# Fitting a nanobody to the helical face of an HPt domain

The site on this HPt domain-containing protein from Sphingobacteriaceae is mostly helical, with aromatic and aliphatic side chains lying among acids and lysines. A binder has to shield the oily groups from water while leaving the charged ones either solvated or paired.

Target sequence: MYTNFSQQNMKTKIFDVNLAYLNDIAGGSTEFIIDMIDIFIEQTPIYFTQLGEAIQQKDWKATADSAHKIKPTLAFVGADELKDMMSVIESNARKLVDLDTIEKDFLEINETCVLIYEGLAKAKQELLTKI

Starting nanobody (VHH) sequence: QVQLQESGGGLVQPGGSLRLSCAASGGTGETILLSWVRQAPGEGREWVSSILVDGDGAFYADSVKGRFTIARDNVKNTLYLLMDSLKSDDTAVYYCAKVDVTPSSELYDHWGQGTQVTVSS

Backbone model:
Amino acid sequence: MYTNFSQQNMKTKIFDVNLAYLNDIAGGSTEFIIDMIDIFIEQTPIYFTQLGEAIQQKDWKATADSAHKIKPTLAFVGADELKDMMSVIESNARKLVDLDTIEKDFLEINETCVLIYEGLAKAKQELLTKI
Amino acid sequence: QVQLQESGGGLVQPGGSLRLSCAASGGTGETILLSWVRQAPGEGREWVSSILVDGDGAFYADSVKGRFTIARDNVKNTLYLLMDSLKSDDTAVYYCAKVDVTPSSELYDHWGQGTQVTVSS
């Protein structure tokens, strides 16, 4: 069910999120990181639903615009490989090339993001023990 | 090219109020977070406040909570910082900045020129 998306893995684990970027934005504010985690978990599925709808409708401009909007969300939590995959989706949609790969790549990213939500929830629980 | 320009700084007595403005021009489609950051003489940059462009979220450093309010006007593409109950420790150059996580991965990829706030008796 779970895999390390950078390399093949025999065991599934929670994605190890990297909160250093968020920490740098607000100078180490634990409350800011917790609030951003909550917002990411709430908002990111909505963004993926919007992207999925654009792909289903074959609206490639909306697909590219939606993919563009998701990229910084992935970067904020250290999911750079997923951000790079999303960049490929955005580029292919804008250029109208390799369109038949977009849905497959989207589904892979979306499934992997479940691990990110679990990693963020774990990170939030740990941060709450420190306040 | 994206341009950020701060205004509204000045000299004020302790306990006074100021409103800072940051006008953005040139590009806003990639920005997800806008911030105020300040730098006092001889100090490093200190994060003050942030606001989400597309979401519901305003955030404040502990040192300014309850005294400062961040707001934005999407129609005018303008960011504000309403500063009440000012203290001498608030004396700094105030910068607005945007967080735009592009392929370059820079934390704050656009800064304004700054506006001076001086709180002294």
């Amino acid at each position: 069910m779970y895999t390390n998306f950078s390399q093949q893995n025999m065991k599934t684990k929670i994605f190890d999120v990297n909160l250093a970027y968020l920490n740098d934005i607000a100078g180490g504010s634990t409350e800011f990181i917790i609030d951003m985690i909550d917002i990411f978990i709430e908002q990111t599925p909505i963004y993926f639903t919007q992207l999925g709808e654009a792909i289903q409708q074959k609206d490639w401009k909306a697909t590219a615009d939606s993919a563009h909007k998701i990229k910084p969300t992935l970067a904020f939590v250290g999911a750079d490989e997923l951000k790079d995959m999303m960049s490929v989706i955005e580029s292919n949609a804008r250029k109208l090339v390799d369109l038949d790969t977009i849905e497959k790549d989207f589904l892979e990213i979306n499934e992997t993001c479940v691990l990110i939500y679990e990693g963020l929830a774990k990170a939030k629980q740990e941060l709450l023990t420190k306040i | 090219q994206v341009q950020l320009q701060e205004s509204g700084g000045g000299l004020v007595q302790p306990g006074g109020s100021l409103r800072l403005s940051c006008a953005a021009s040139g590009g806003t489609g990639e920005t997800i977070l806008l911030s105020w950051v300040r730098q006092a003489p001889g100090e490093g940059r200190e994060w003050v406040s942030s606001i989400l462009v597309d979401g519901d979220g305003a955030f404040y450093a502990d040192s300014v909570k309850g005294r400062f309010t961040i707001a934005r006007d999407n129609v005018k593409n303008t960011l504000y910082l309403l500063m009440d109950s000012l203290k001498s420790d608030d004396t700094a150059v105030y910068y607005c900045a945007k967080v735009d996580v592009t392929p370059s991965s820079e934390l704050y990829d656009h800064w304004g020129q700054g506006t001076q706030v001086t709180v002294s008796s």

All structures and outcomes here come from computation, and none from measurement. Residues are numbered sequentially along each chain, without an antibody numbering scheme. Each mutant is built on and compared with the baseline, meaning the best design so far.

## 1. Glu30Tyr

Glu30, in the binder's CDR1, rests against target His68. With tyrosine there, the prediction is about the same, and the baseline stands. Tyr30 keeps the contact and adds a hydrogen bond to His68. The pose also shifts: binder Ser105 gains a hydrogen bond to target Lys71, while binder Phe59 and Leu107 lose some packing. These changes may cancel.

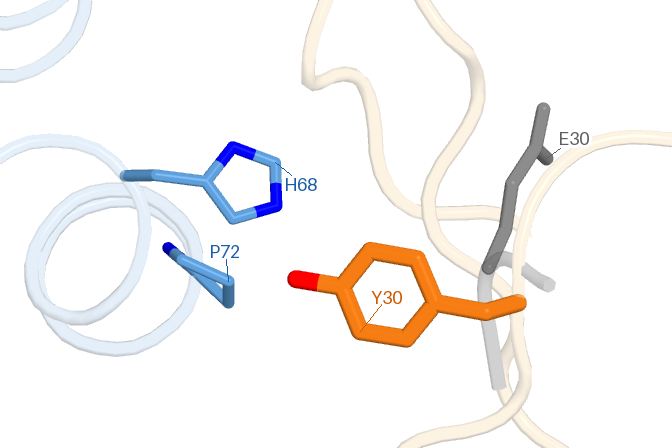
Glu30Tyr beside target His68 and Pro72, with the old side chain gray and overlaid on the new pose, the new one orange and target residues blue. In every panel, a dashed line is a polar contact in that particular model; the description keeps to bonds found in a majority of the models.

## 2. Leu107Trp

Leu107, in CDR3, touches target Tyr21, Asp24 and Ile25. The tryptophan mutant is predicted to bind worse and is set aside. It cannot be placed reliably on the target, so its contacts are unknown. The rigid indole may be too large for the space leucine occupies.

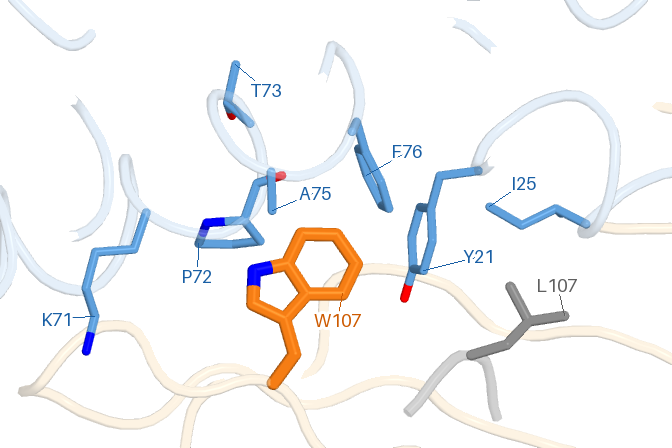
Leu107Trp overlaid on the earlier pose, near target Tyr21, Ile25, Ala75 and Phe76.

## 3. Val99Ile

Val99, in CDR3, meets target Phe76, and isoleucine lengthens it by one carbon. This mutant comes out behind in the prediction, so valine stays. Its binding geometry is uncertain. Perhaps the extra carbon fits poorly with CDR3 seated as it is in this baseline.

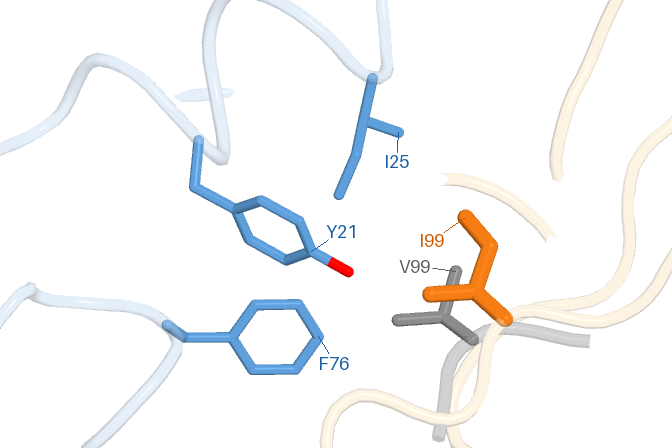
Val99Ile with target Tyr21, Ile25 and Phe76.

## 4. Ser105Tyr

Ser105, in CDR3, has no consistent target partner in the baseline. Tyrosine leaves predicted binding essentially unchanged and is not kept. The ring finds no lasting contact either, suggesting that bulk alone offers little here.

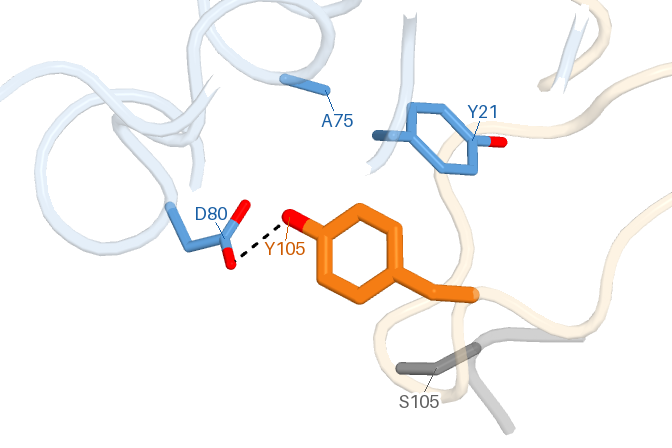
Ser105Tyr in the new pose, with target Tyr21, Ala75 and Asp80.

## 5. Leu107Tyr

Tyrosine replaces binder Leu107, which lies against target Tyr21, Asp24 and Ile25. The substitution is predicted to impair binding, and leucine remains. No dependable pose emerges. With both tested aromatics behind, the position seems to prefer a smaller, aliphatic side chain.

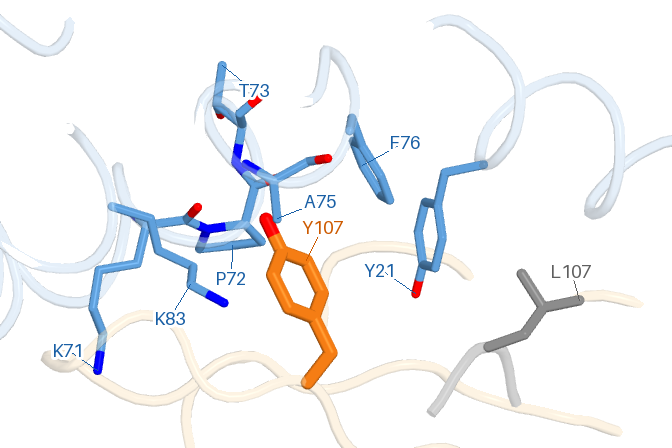
Leu107Tyr overlaid on the earlier pose, near target Tyr21, Pro72, Ala75 and Phe76.

## 6. Leu33Ser and Tyr108Asp

Both binder residues engage target Ile25: Leu33 of CDR1 leans on it, and Tyr108 of CDR3 hydrogen-bonds to its backbone. The double mutant is predicted to bind far worse and is dropped. Its placement is unresolved. Serine removes nonpolar surface, and aspartate may be too short to reach the backbone, but their effects cannot be separated.

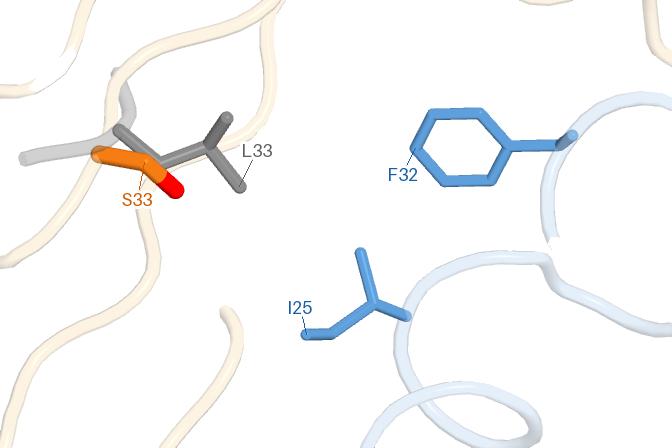
Leu33Ser with target Ile25 and Phe32.

## 7. Glu106Tyr

Glu106, in CDR3, makes no persistent contact with the target. The tyrosine mutant comes out about level, leaving the baseline in place. Tyr106 also lacks a partner, so this position probably faces solvent.

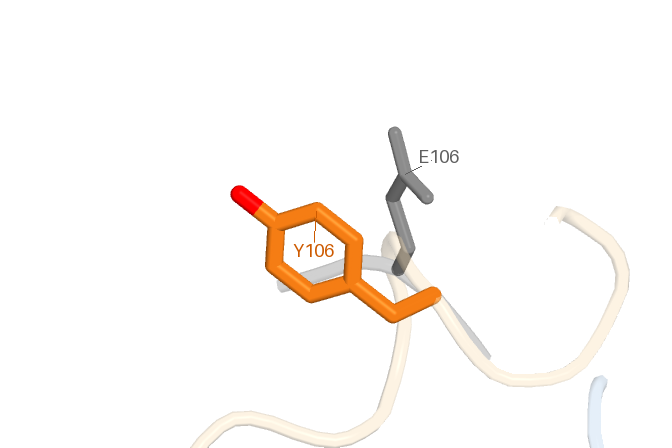
Glu106Tyr in the new pose, with no target residue near enough to draw.

## 8. Ile32Thr

Ile32, in CDR1, sits against target Pro72 and Phe76. Threonine is predicted to impair binding and is not adopted. The model gives no trustworthy arrangement for this mutant. A shorter side chain bearing a hydroxyl would plausibly cover those nonpolar rings less well.

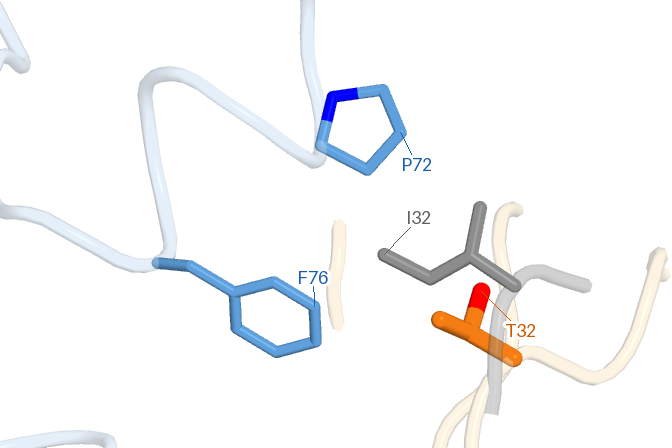
Ile32Thr with target Pro72 and Phe76.

## 9. Gly55Leu

Gly55, in CDR2, has no side chain and no regular target contact. The leucine mutant is predicted to bind far better and becomes the baseline. Leu55 reaches target Ile39, Gln43, Tyr47 and Thr73. Nearby, binder Leu52 gains contact with target Phe76, and binder Asp56 makes a backbone hydrogen bond to target Gln43. The likely benefit is burial of a patch that glycine leaves uncovered.

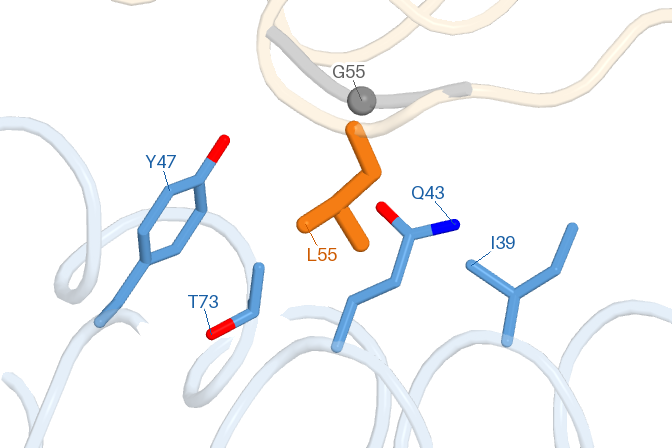
Gly55Leu in the new pose, with target Ile39, Gln43, Tyr47 and Thr73.

## 10. Leu33Lys

In this baseline, binder Leu33 touches target Ile25 and Phe76. With lysine, the design comes out far behind in the prediction, so leucine is retained. The pose is uncertain, but burying a charge among hydrophobic residues is probably costly. A need for nonpolar character here would also fit mutant 6.

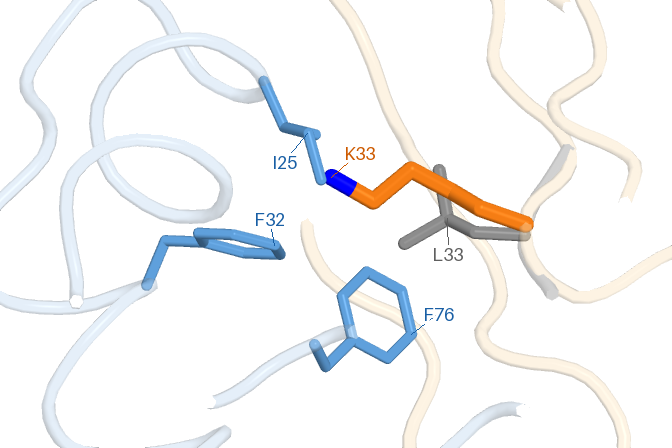
Leu33Lys overlaid on the earlier pose, near target Ile25, Phe32 and Phe76.

## 11. Phe59Glu and Asp100Glu

Phe59, in CDR2, spans target Phe32, Asp35, Met36 and Ile39, while Asp100, in CDR3, forms a backbone hydrogen bond to target Tyr21. The mutant is predicted to bind worse, and neither substitution is kept. In a shifted pose, Glu59 still touches Ile39 but brings its negative charge close to Asp35, and Glu100 has no stable partner. Lost aromatic packing and repulsion are plausible causes, though the change at position 100 may contribute.

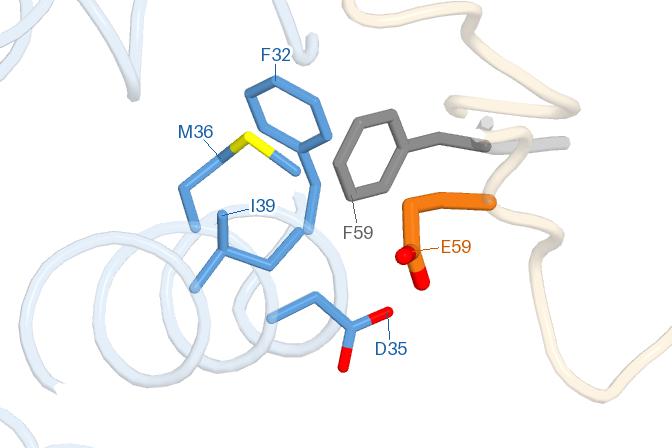
Phe59Glu with target Phe32, Asp35, Met36 and Ile39.

## 12. Ser105Asp and Tyr108Glu

In CDR3, Ser105 still lacks a consistent partner, and Tyr108 hydrogen-bonds to the backbone of target Ile25. Together the substitutions are predicted to improve binding greatly, and both enter the baseline.

Asp105 forms a salt bridge with target Lys71, a backbone hydrogen bond with Lys83 and a hydrogen bond with Ser87. Glu108 only grazes target Tyr21. As the pose shifts, binder Trp47 and Asp62 gain contacts with target Glu31, while losses include binder Glu30's salt bridge to Lys71 and binder Leu33's contact with Ile25. An acid beside the target's lysines is an appealing explanation, but neither substitution is tested alone.

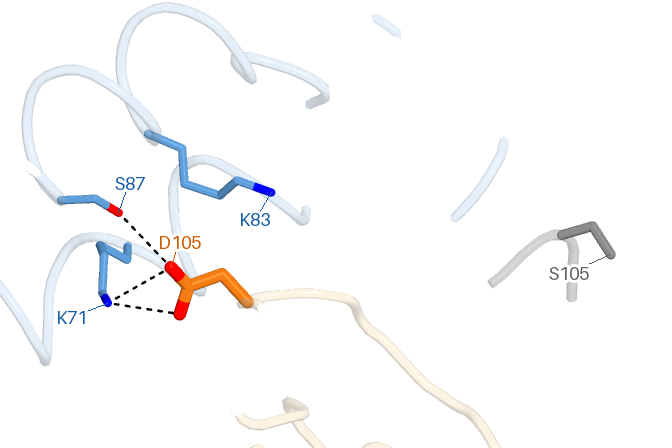
Ser105Asp in the new pose, with target Lys71, Lys83 and Ser87.

## 13. Val99Ile

Binder Val99 now touches target Tyr21, Ile25 and Phe76. On this baseline, isoleucine makes no appreciable difference to predicted binding and is not carried forward. Ile99 keeps the same partners, while binder Asp109 loses contact with Ile25. The contrast with mutant 3 suggests that tolerance for the extra carbon depends on the surrounding interface.

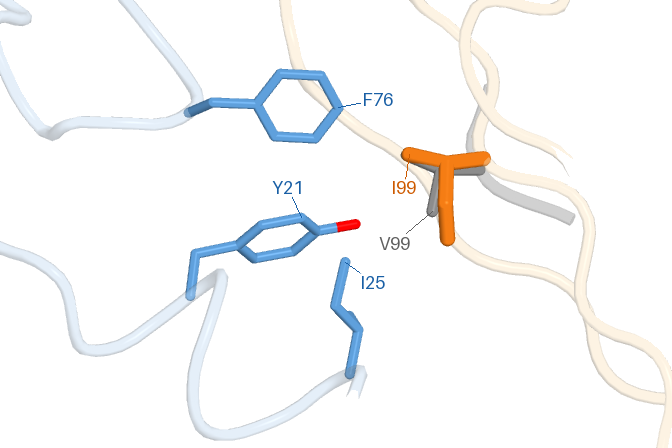
Val99Ile among target Tyr21, Ile25 and Phe76.

## 14. Val101Trp

Val101, in CDR3, touches target Pro72 and Ala75 in the starting design but has no lasting contact in this baseline. The tryptophan mutant comes out ahead in the prediction and becomes the baseline. Trp101 lies across target Lys71, Pro72, Ala75 and Lys83. Binder Arg45 gains a hydrogen bond to the backbone of target Asp24, while binder Asp105 loses its packing against Lys83. The indole probably spans a gap that valine cannot, covering small nonpolar residues and the lysines' carbon chains.

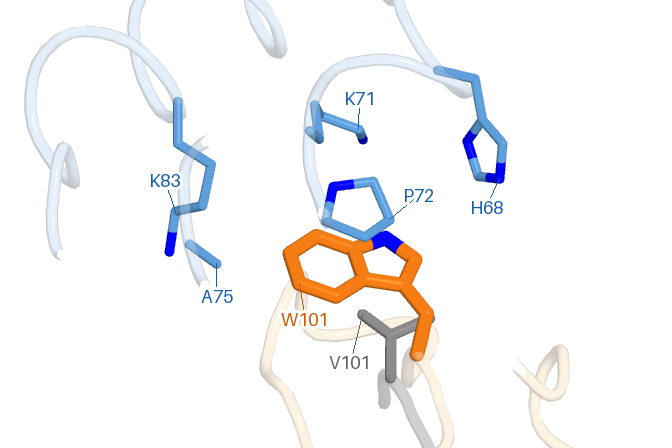
Val101Trp with target His68, Lys71, Pro72, Ala75 and Lys83.

## 15. Gly57Lys and Val99Thr

Gly57, in CDR2, has no settled target contact, and binder Val99 meets target Tyr21 and Phe76. The double mutant is predicted to bind about as well as the baseline, which stays. Lys57 touches target Ile39, and Thr99 exchanges valine's packing for a hydrogen bond to Tyr21. Binder Asp109 moves from target Ile25 to Tyr21. The substitutions may each be neutral or may offset one another.

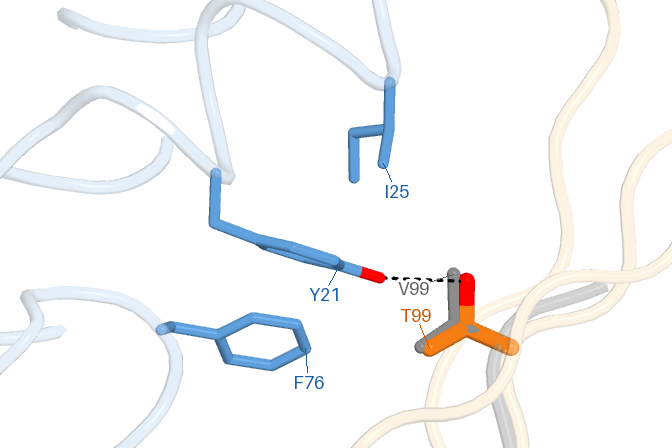
Val99Thr with target Tyr21, Ile25 and Phe76.

## The resulting design

Mutant 14 is the best overall. It carries Gly55Leu, Val101Trp, Ser105Asp and Tyr108Glu, has a confidently modelled interface, and is predicted to bind far better than the start.

Final sequence: QVQLQESGGGLVQPGGSLRLSCAASGGTGETILLSWVRQAPGEGREWVSSILVDLDGAFYADSVKGRFTIARDNVKNTLYLLMDSLKSDDTAVYYCAKVDWTPSDELEDHWGQGTQVTVSS

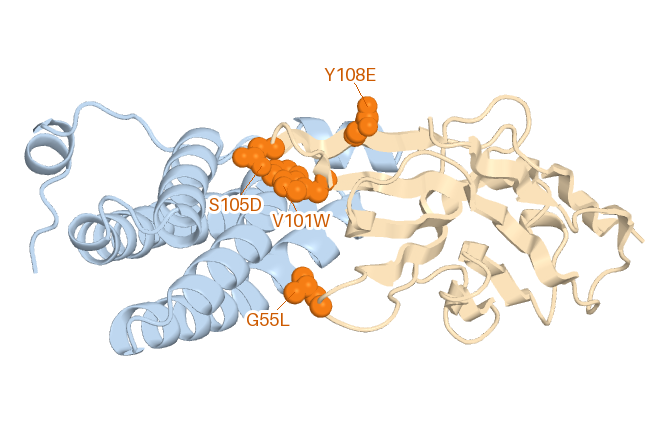
The final complex, with the target pale blue, the binder pale orange and side chains that differ from the start as orange spheres.

## What this target wants

The predictions favor a hydrophobic center, with binder Ile32, Leu33, Val99 and Leu107 gathered around target Phe76. CDR2 extends it: Leu52 and the aromatic Phe59 cover target Met36 and Ile39, and Leu55 reaches target Gln43 and Tyr47. Framework residues Arg45, Trp47, Asp62 and Trp111 add contacts between target Asp24 and Phe32.

Beside target Lys71 and Lys83, the favored binder has a broad ring at 101 and an aspartate at 105, the latter tested only alongside Glu108. Tyrosine at binder positions 30, 105 or 106 brings no predicted gain, nor does extra bulk at 99. The predictions argue against aromatics at 107, polar or charged replacements at 32 and 33, and probably an acid at 59, next to target Asp35.